# A nanobody against a bacterial DUF5069 protein

Our target is a bacterial protein containing a DUF5069 domain. The site combines a hydrophobic helical surface with neighbouring loops that offer charges and exposed backbone. Every structure, gain, loss and tie here is a computational estimate, not a measurement.

The target sequence: MDLRTSRPRSPYATVGGIRFLPRTIDKMRAHLSGTAGDYVAHTGASRTIFRLFGISSGTFEEIVKANQTDEEILVALMGVKKLTPAEIDRFSNGLFMRVACWWLRNDCDPS

The starting nanobody, our first lead: QVQLQESGGGLVQAGGSLRLSCTYSGQPFFIISIGWFRQAPGKERETVATINSGRRSGQYADAVKGRFTISRDNAKDTVYLEMNSLKPEDTAVYYCASVDLDYSGTVETNWGQGTQVTVSS

Computed backbone of the complex, before any changes:
Amino acid sequence: MDLRTSRPRSPYATVGGIRFLPRTIDKMRAHLSGTAGDYVAHTGASRTIFRLFGISSGTFEEIVKANQTDEEILVALMGVKKLTPAEIDRFSNGLFMRVACWWLRNDCDPS
Amino acid sequence: QVQLQESGGGLVQAGGSLRLSCTYSGQPFFIISIGWFRQAPGKERETVATINSGRRSGQYADAVKGRFTISRDNAKDTVYLEMNSLKPEDTAVYYCASVDLDYSGTVETNWGQGTQVTVSS
């Protein structure tokens, strides 16, 4: 992912029902490849994902570095903290996430 | 509750430089935007420079582009404004402000108390 010339996925996108996770992965992949451009992968709204799994940004970086696909990353994250369907729904469809996604809605890949 | 405190203002000669600091405290989970605003005597408050969430670079008012640089140090919970090539028209009270989203979904704008910058010719 080269975020010097493109934008990360929509904040509304999901992996395993977890909203915002695809965007967070895109930023970290770009960081690891030295192609993050103006985007910062370890802070900002990405912290909502780190908090959800109870991990540091450094632990998230290690997980993304060690795995090739979004699904593999999700499996690894669930290995650190297993989330119930109710926890995923509350996170992805709660008022906080809806407002956060609205503020970021135009800062993503238009595709 | 987010609290903002500015420092680094003062008196400086035209052509000089100053660095303003804004330390924020409280535990906003998502700072949507943070930046610097100024109000000169008899004028309305205006935007100087802001940084949006997840970005390294700032956005600037035309009057300060190329002379001012906004930056953020997340380890110190501090936002800076480097002001170079200062002009008398930069004289104002400078305010730090943030737009914050809390866990309940409430968006709030929080302001510091301001710091005076005076540029003499």
């Amino acid at each position: 992912m080269d975020l010097r010339t493109s934008r990360p996925r929509s904040p509304y996108a999901t992996v395993g029902g977890i909203r915002f996770l695809p965007r967070t992965i895109d930023k970290m992949r770009a960081h690891l490849s030295g192609t993050a451009g103006d985007y910062v992968a370890h802070t900002g709204a990405s912290r909502t994902i780190f908090r959800l799994f109870g991990i540091s940004s450094g632990t998230f970086e290690e997980i993304v570095k060690a795995n090739q696909t979004d699904e593999e990353i999700l499996v690894a994250l669930m290995g650190v903290k297993k989330l119930t369907p109710a926890e995923i729904d509350r996170f992805s469809n709660g008022l906080f996430m809806r407002v956060a996604c609205w503020w970021l809605r135009n800062d993503c890949d238009p595709s | 509750q987010v609290q903002l405190q500015e420092s680094g203002g003062g008196l400086v000669q035209a052509g000089g430089s100053l660095r303003l600091s804004c330390t924020y405290s409280g535990q906003p989970f998502f700072i949507i935007s943070i930046g610097w605003f100024r109000q000169a005597p008899g004028k309305e408050r205006e935007t100087v420079a802001t940084i949006n969430s997840g970005r390294r670079s700032g956005q600037y008012a035309d009057a300060v582009k190329g002379r001012f640089t906004i930056s953020r140090d997340n380890a110190k919970d501090t936002v800076y404004l480097e002001m170079n090539s200062l002009k008398p028209e930069d004289t104002a009270v400078y305010y730090c402000a943030s737009v914050d989203l809390d866990y309940s979904g409430t968006v709030e704008t929080n302001w510091g108390q301001g710091t005076q910058v005076t540029v003499s010719s």

Numbering runs sequentially along each chain, without an antibody scheme. Mutations are always in the binder, and each mutant is built on and compared with the current lead.

## The polar contacts and the edge of CDR3

We begin with R55Y and Y103N. The binder's Arg55 forms salt bridges with target Asp38 and Asp107, and its Tyr103 hydrogen-bonds to target Arg51. The way I see it, the pair is a large predicted loss for binding. No reliable pose emerges. Losing the salt bridges could explain that, as could shortening the aromatic side chain.

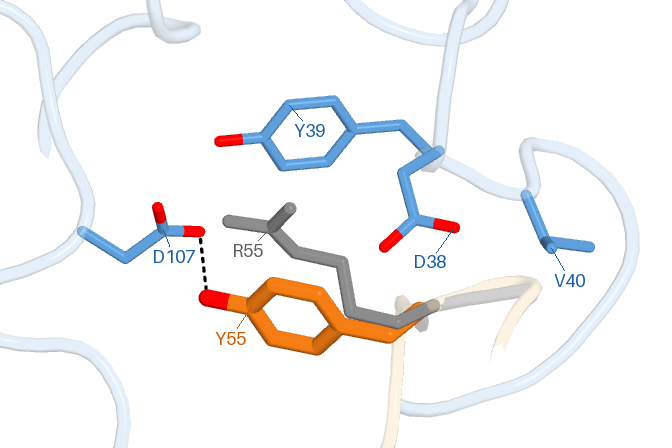
R55Y near target Asp38, Tyr39 and Asp107, with the old side chain gray, the new one orange and target residues blue. Here and below, any dashes link polar atoms that lie close in one sampled model; only those that persist from model to model count as bonds in the text.

S104I replaces a CDR3 serine that only grazes target Leu95. In this mutant, predicted recognition is poorer than in the current lead. The pose is uncertain, and so slight a contact doesn't explain why.

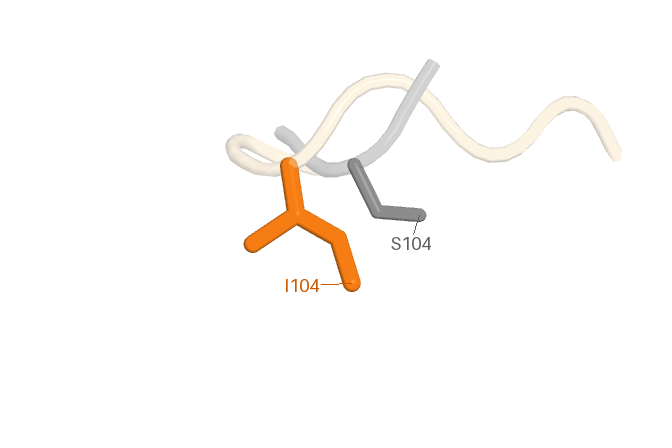
S104I, with no target residue close enough to draw.

## Around the CDR2 backbone

Next come G54I and G105I. The binder's Gly54 pairs backbone to backbone with target Val40, while Gly105 brushes target Leu95, Phe96 and Val99. Per the model, these mutations probably lower affinity. The complex cannot be placed with confidence; branched hydrophobic side chains may crowd either loop.

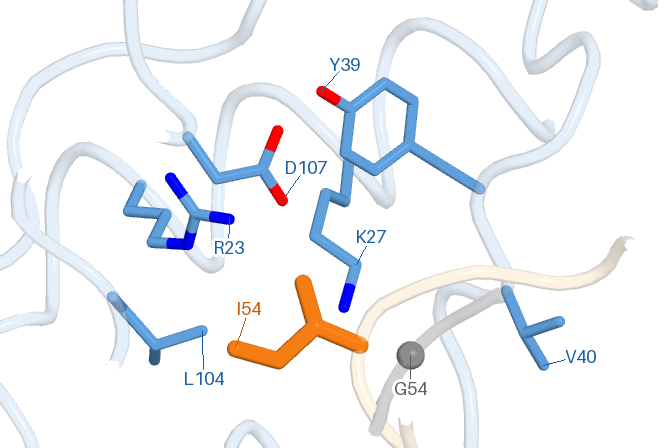
G54I laid onto the earlier pose, near target Arg23, Lys27 and Val40.

G54R revisits that glycine, together with V107I, where the binder's valine skims target Val99 and Trp103. Consider this pair, which is expected to worsen binding greatly. There is no trustworthy pose, but an arginine here would lie near target Arg23 and Lys27, so repulsion is plausible.

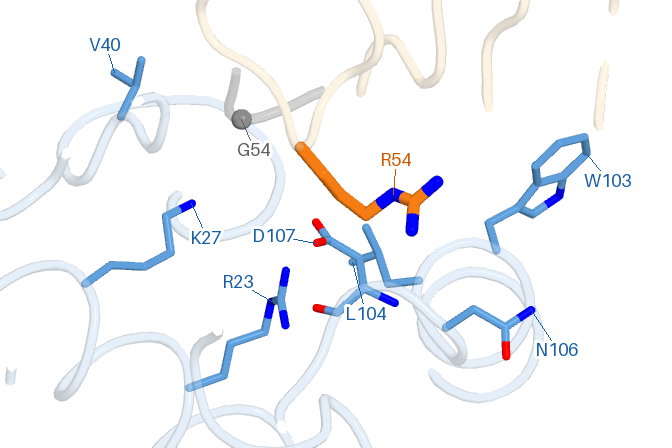
G54R laid onto the earlier pose, near target Arg23, Lys27 and Asp107.

Now we combine G54L with F29L. In CDR1, Phe29 rests against target Arg47, Thr48, Arg51 and Phe96. The computed classification is strongly affinity-reducing, with no settled pose. Ile, Arg and Leu at binder position 54 have all accompanied losses, which makes them suspects, though none appears alone.

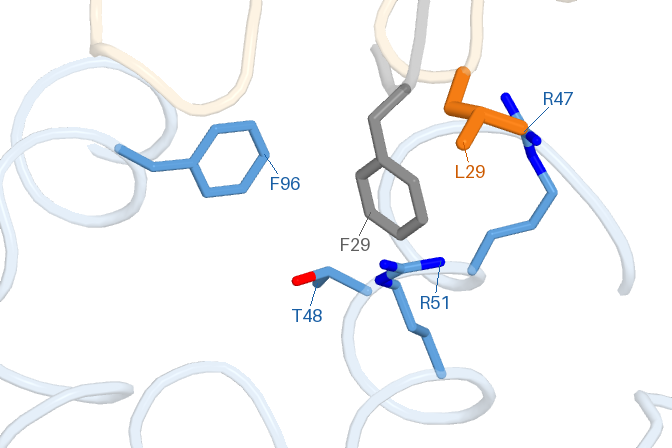
F29L laid onto the earlier pose, beside target Arg47, Thr48, Arg51 and Phe96.

## The target's loop and the Phe96 surface

Take R56Y with L101Y. The binder's Arg56 hydrogen-bonds to target Gly37 and Asp38, and its Leu101 nestles against target Phe96, Val99 and Ala100. I read this as a large loss in predicted binding. No dependable pose results; perhaps tyrosine is too bulky for the leucine's seat.

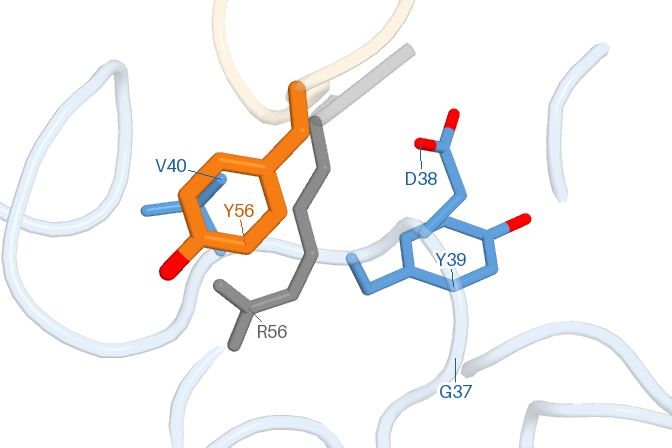
R56Y beside target Gly37, Asp38, Tyr39 and Val40.

The next mutant carries F29A, S57N and D102E. Besides the Phe29 contacts we just saw, it alters a serine that hydrogen-bonds to target Asp38 and an aspartate that grazes target Phe96. Modelled recognition improves, and this becomes the current lead. Ala29 keeps only the Phe96 contact, Asn57 retains the hydrogen bonds and adds packing on Asp38, and Glu102 stays peripheral. The ring at position 29 seems dispensable, but no single mutation can take the credit.

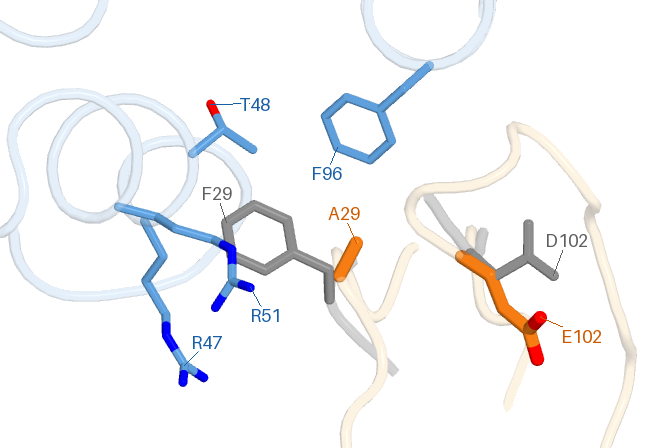
F29A and D102E, with target Arg47, Thr48, Arg51 and Phe96.

Now R56Y comes alone, replacing the arginine that lies along target Gly37, Asp38 and Val40. Per the model, it probably leaves affinity about unchanged, so we keep the lead. The pose shifts: Tyr56 hydrogen-bonds to target Asp107, the binder gains packing on target Trp103, and the backbone pairing with Val40 disappears. These changes may cancel. That casts suspicion on L101Y in the earlier pair, although the background differs.

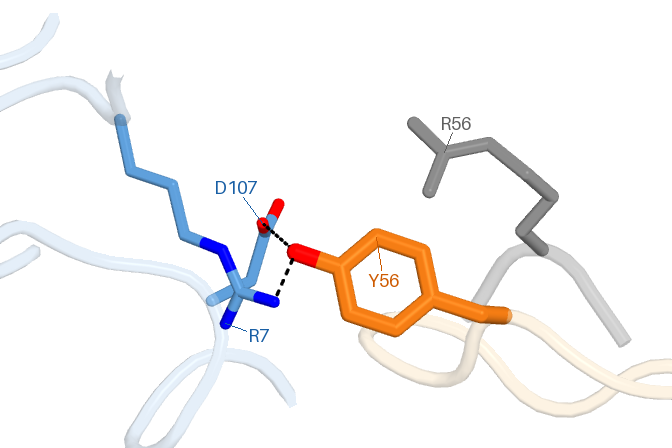
R56Y with target Arg7 and Asp107, the old binder laid onto the new pose.

Here are P28V, I32F and N57T. The binder's Pro28 has no steady contact, Ile32 leans on target Trp103, and Asn57 binds target Asp38. This trio is expected to worsen binding sharply, and it yields no credible pose. A rigid ring might crowd Trp103, but either other mutation could be responsible.

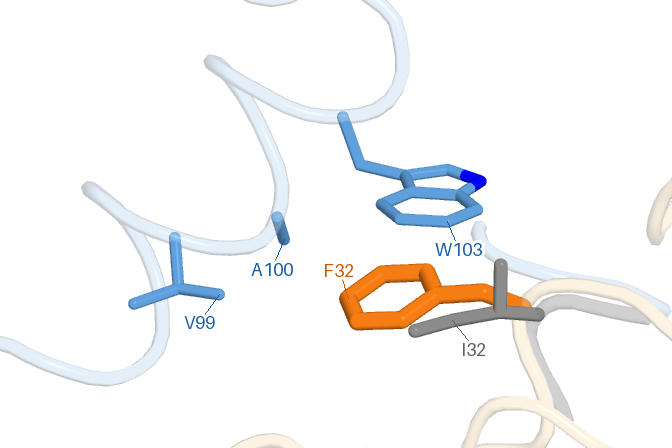
I32F near target Val99, Ala100 and Trp103.

## CDR3 against the helices

Y103W replaces the tyrosine that hydrogen-bonds to target Arg51 and packs against both Arg51 and Phe96. Its predicted class is affinity-neutral, and the lead stands. Tryptophan keeps the packing without the hydrogen bond, so the larger ring may compensate.

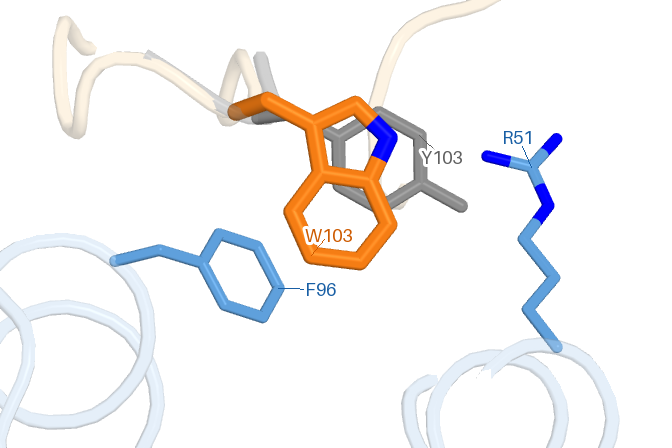
Y103W against target Arg51 and Phe96.

Y103F changes the same tyrosine, joined by S104G and V107L at the light contacts with target Leu95, Val99 and Trp103. To my eye, this is a predicted loss. Phe103 packs only on Arg51, Gly104 still grazes Leu95, and Leu107 has no steady contact. Giving up both the hydrogen bond and the Phe96 packing may matter, as may a floppier loop.

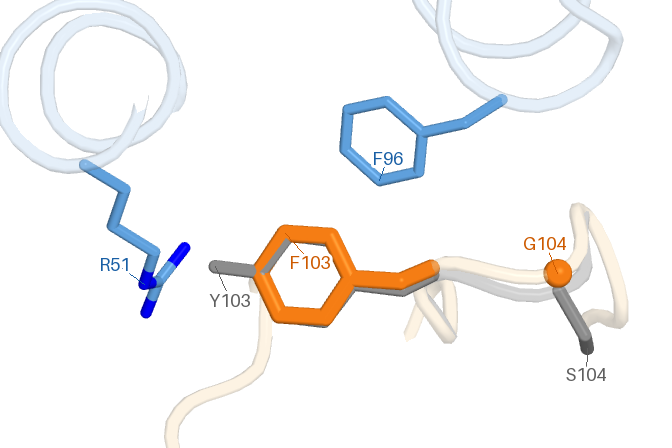
Y103F and S104G, with target Arg51 and Phe96.

Then we have L101V and E102T, changing the leucine on target Phe96, Val99 and Ala100 and the glutamate that brushes Phe96. Computed recognition roughly equals that of the current lead, which we retain. Val101 no longer reaches Ala100, Thr102 stays marginal, and neighbouring contacts reshuffle. A smaller aliphatic residue seems tolerable here.

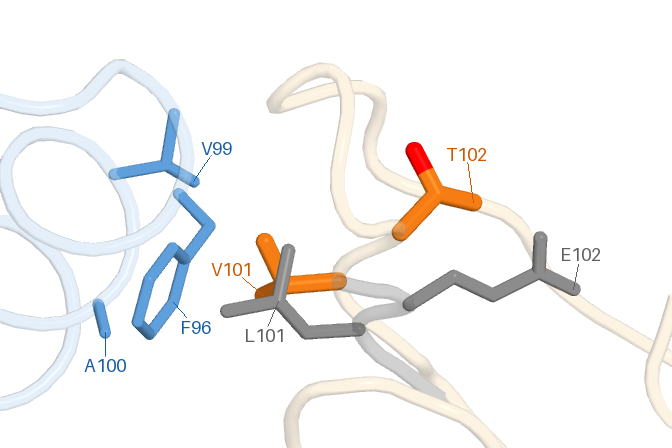
L101V and E102T beside target Phe96, Val99 and Ala100.

## Where CDR2 and CDR1 meet the target

G54D alters the glycine paired with target Val40, while N57S restores the original serine opposite target Asp38. Per the model, they probably boost affinity, and both enter the lead. Asp54 preserves the backbone pairing, forms salt bridges with target Arg23 and Lys27, and hydrogen-bonds to the backbone of target Ala45. Ser57 keeps its hydrogen bonds. Charge complementarity is the likely reason, and it fits the poor showing of hydrophobic and positive residues at 54, though G54D is not isolated.

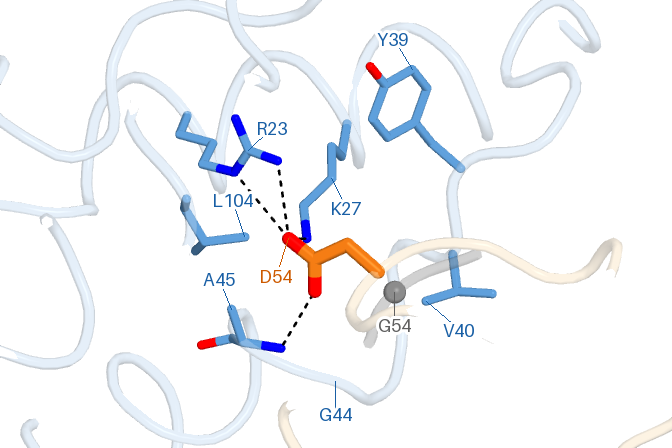
G54D with target Arg23, Lys27, Val40 and Ala45.

In CDR1, we try F30W and I32M. Phe30 lies on target Gly44, Ala45, Phe96, Ala100 and Leu104, and Ile32 on target Trp103. This pair tends to improve modelled binding, and we carry both forward. Trp30 trades Gly44 and Phe96 for Trp103, while Met32 packs on Trp103 and adds a backbone hydrogen bond to it. The binder's Ser33 and Val99 now touch that tryptophan too. Enclosing it more fully probably helps, and flexible methionine may adapt better than the phenylalanine tried earlier.

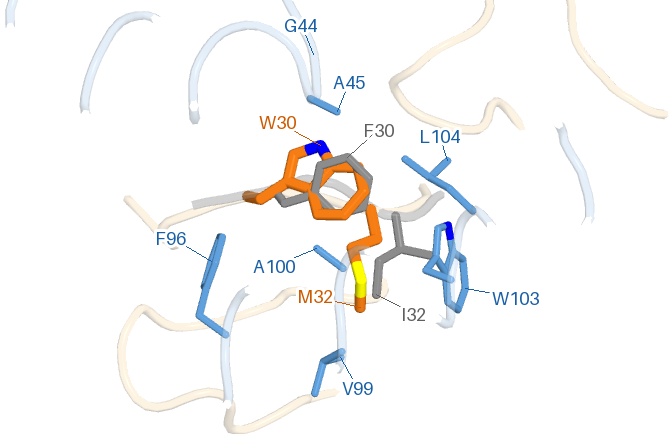
F30W and I32M around target Ala45, Ala100, Trp103 and Leu104.

S53T adds a methyl group to a CDR2 serine that lightly touches target Val40, Gly44 and Ala45. It is classed as affinity-enhancing in the prediction and joins the lead. Thr53 makes only faint contact, and its neighbours lose hydrogen bonds to target Ala45 and Gly37, so the contacts don't explain the gain.

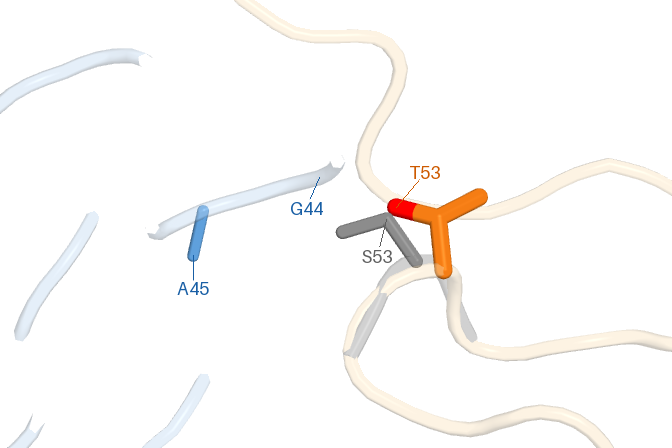
S53T near target Gly44 and Ala45.

D54Y, R55Y and R56K change three adjacent CDR2 residues, which hold the salt bridges to target Arg23, Lys27, Asp38 and Asp107 and the backbone bonds to Val40 and Asp38. As I see it, this is a large predicted loss. Tyr54 only packs on target Leu104, Tyr55 grazes Asp107, and Lys56 makes no steady contact. Dismantling that polar network is the likely cause.

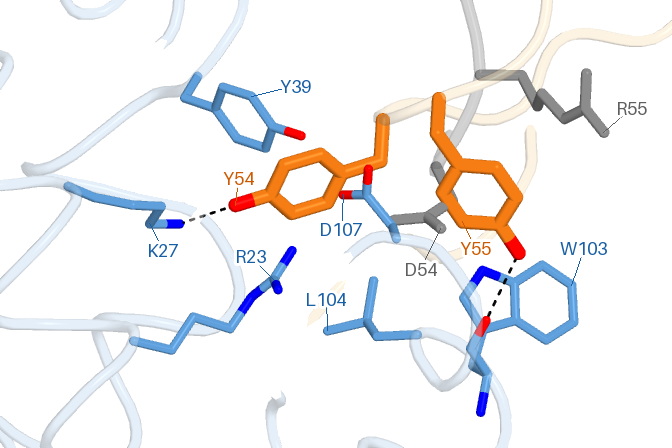
D54Y and R55Y near target Arg23, Lys27, Tyr39 and Asp107, the old binder laid onto the new pose.

## What this target wants

The best design overall carries F29A, F30W, I32M, S53T, G54D and D102E. It is predicted to bind far better than the start, with a confidently modelled interface.

Its sequence: QVQLQESGGGLVQAGGSLRLSCTYSGQPAWIMSIGWFRQAPGKERETVATINTDRRSGQYADAVKGRFTISRDNAKDTVYLEMNSLKPEDTAVYYCASVDLEYSGTVETNWGQGTQVTVSS

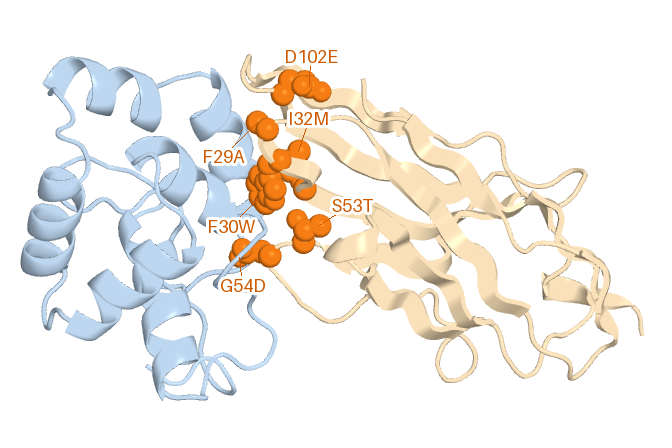
The final complex, target pale blue and binder pale orange, with side chains that differ from the start as orange spheres.

The predictions favor a charged CDR2: aspartate at binder position 54 facing target Arg23 and Lys27, and arginine at 55 facing target Asp38 and Asp107. Backbone bonds to target Val40 and Asp38 align this loop, with serine or asparagine at 57 and threonine preferred at 53.

They also favor hydrophobic cover for target Trp103 and Leu104, supplied by tryptophan at binder position 30 together with methionine at 32. Position 29 can be small. In CDR3, leucine or valine at 101 suits target Phe96 and Val99, and tyrosine or tryptophan at 103 suits target Arg51.

The predictions argue against isoleucine at binder position 104. On weaker evidence, because these mutations came in combinations, they also discourage hydrophobic or positive side chains at 54, giving up the arginine at 55, and aromatic rings at 32 or 101.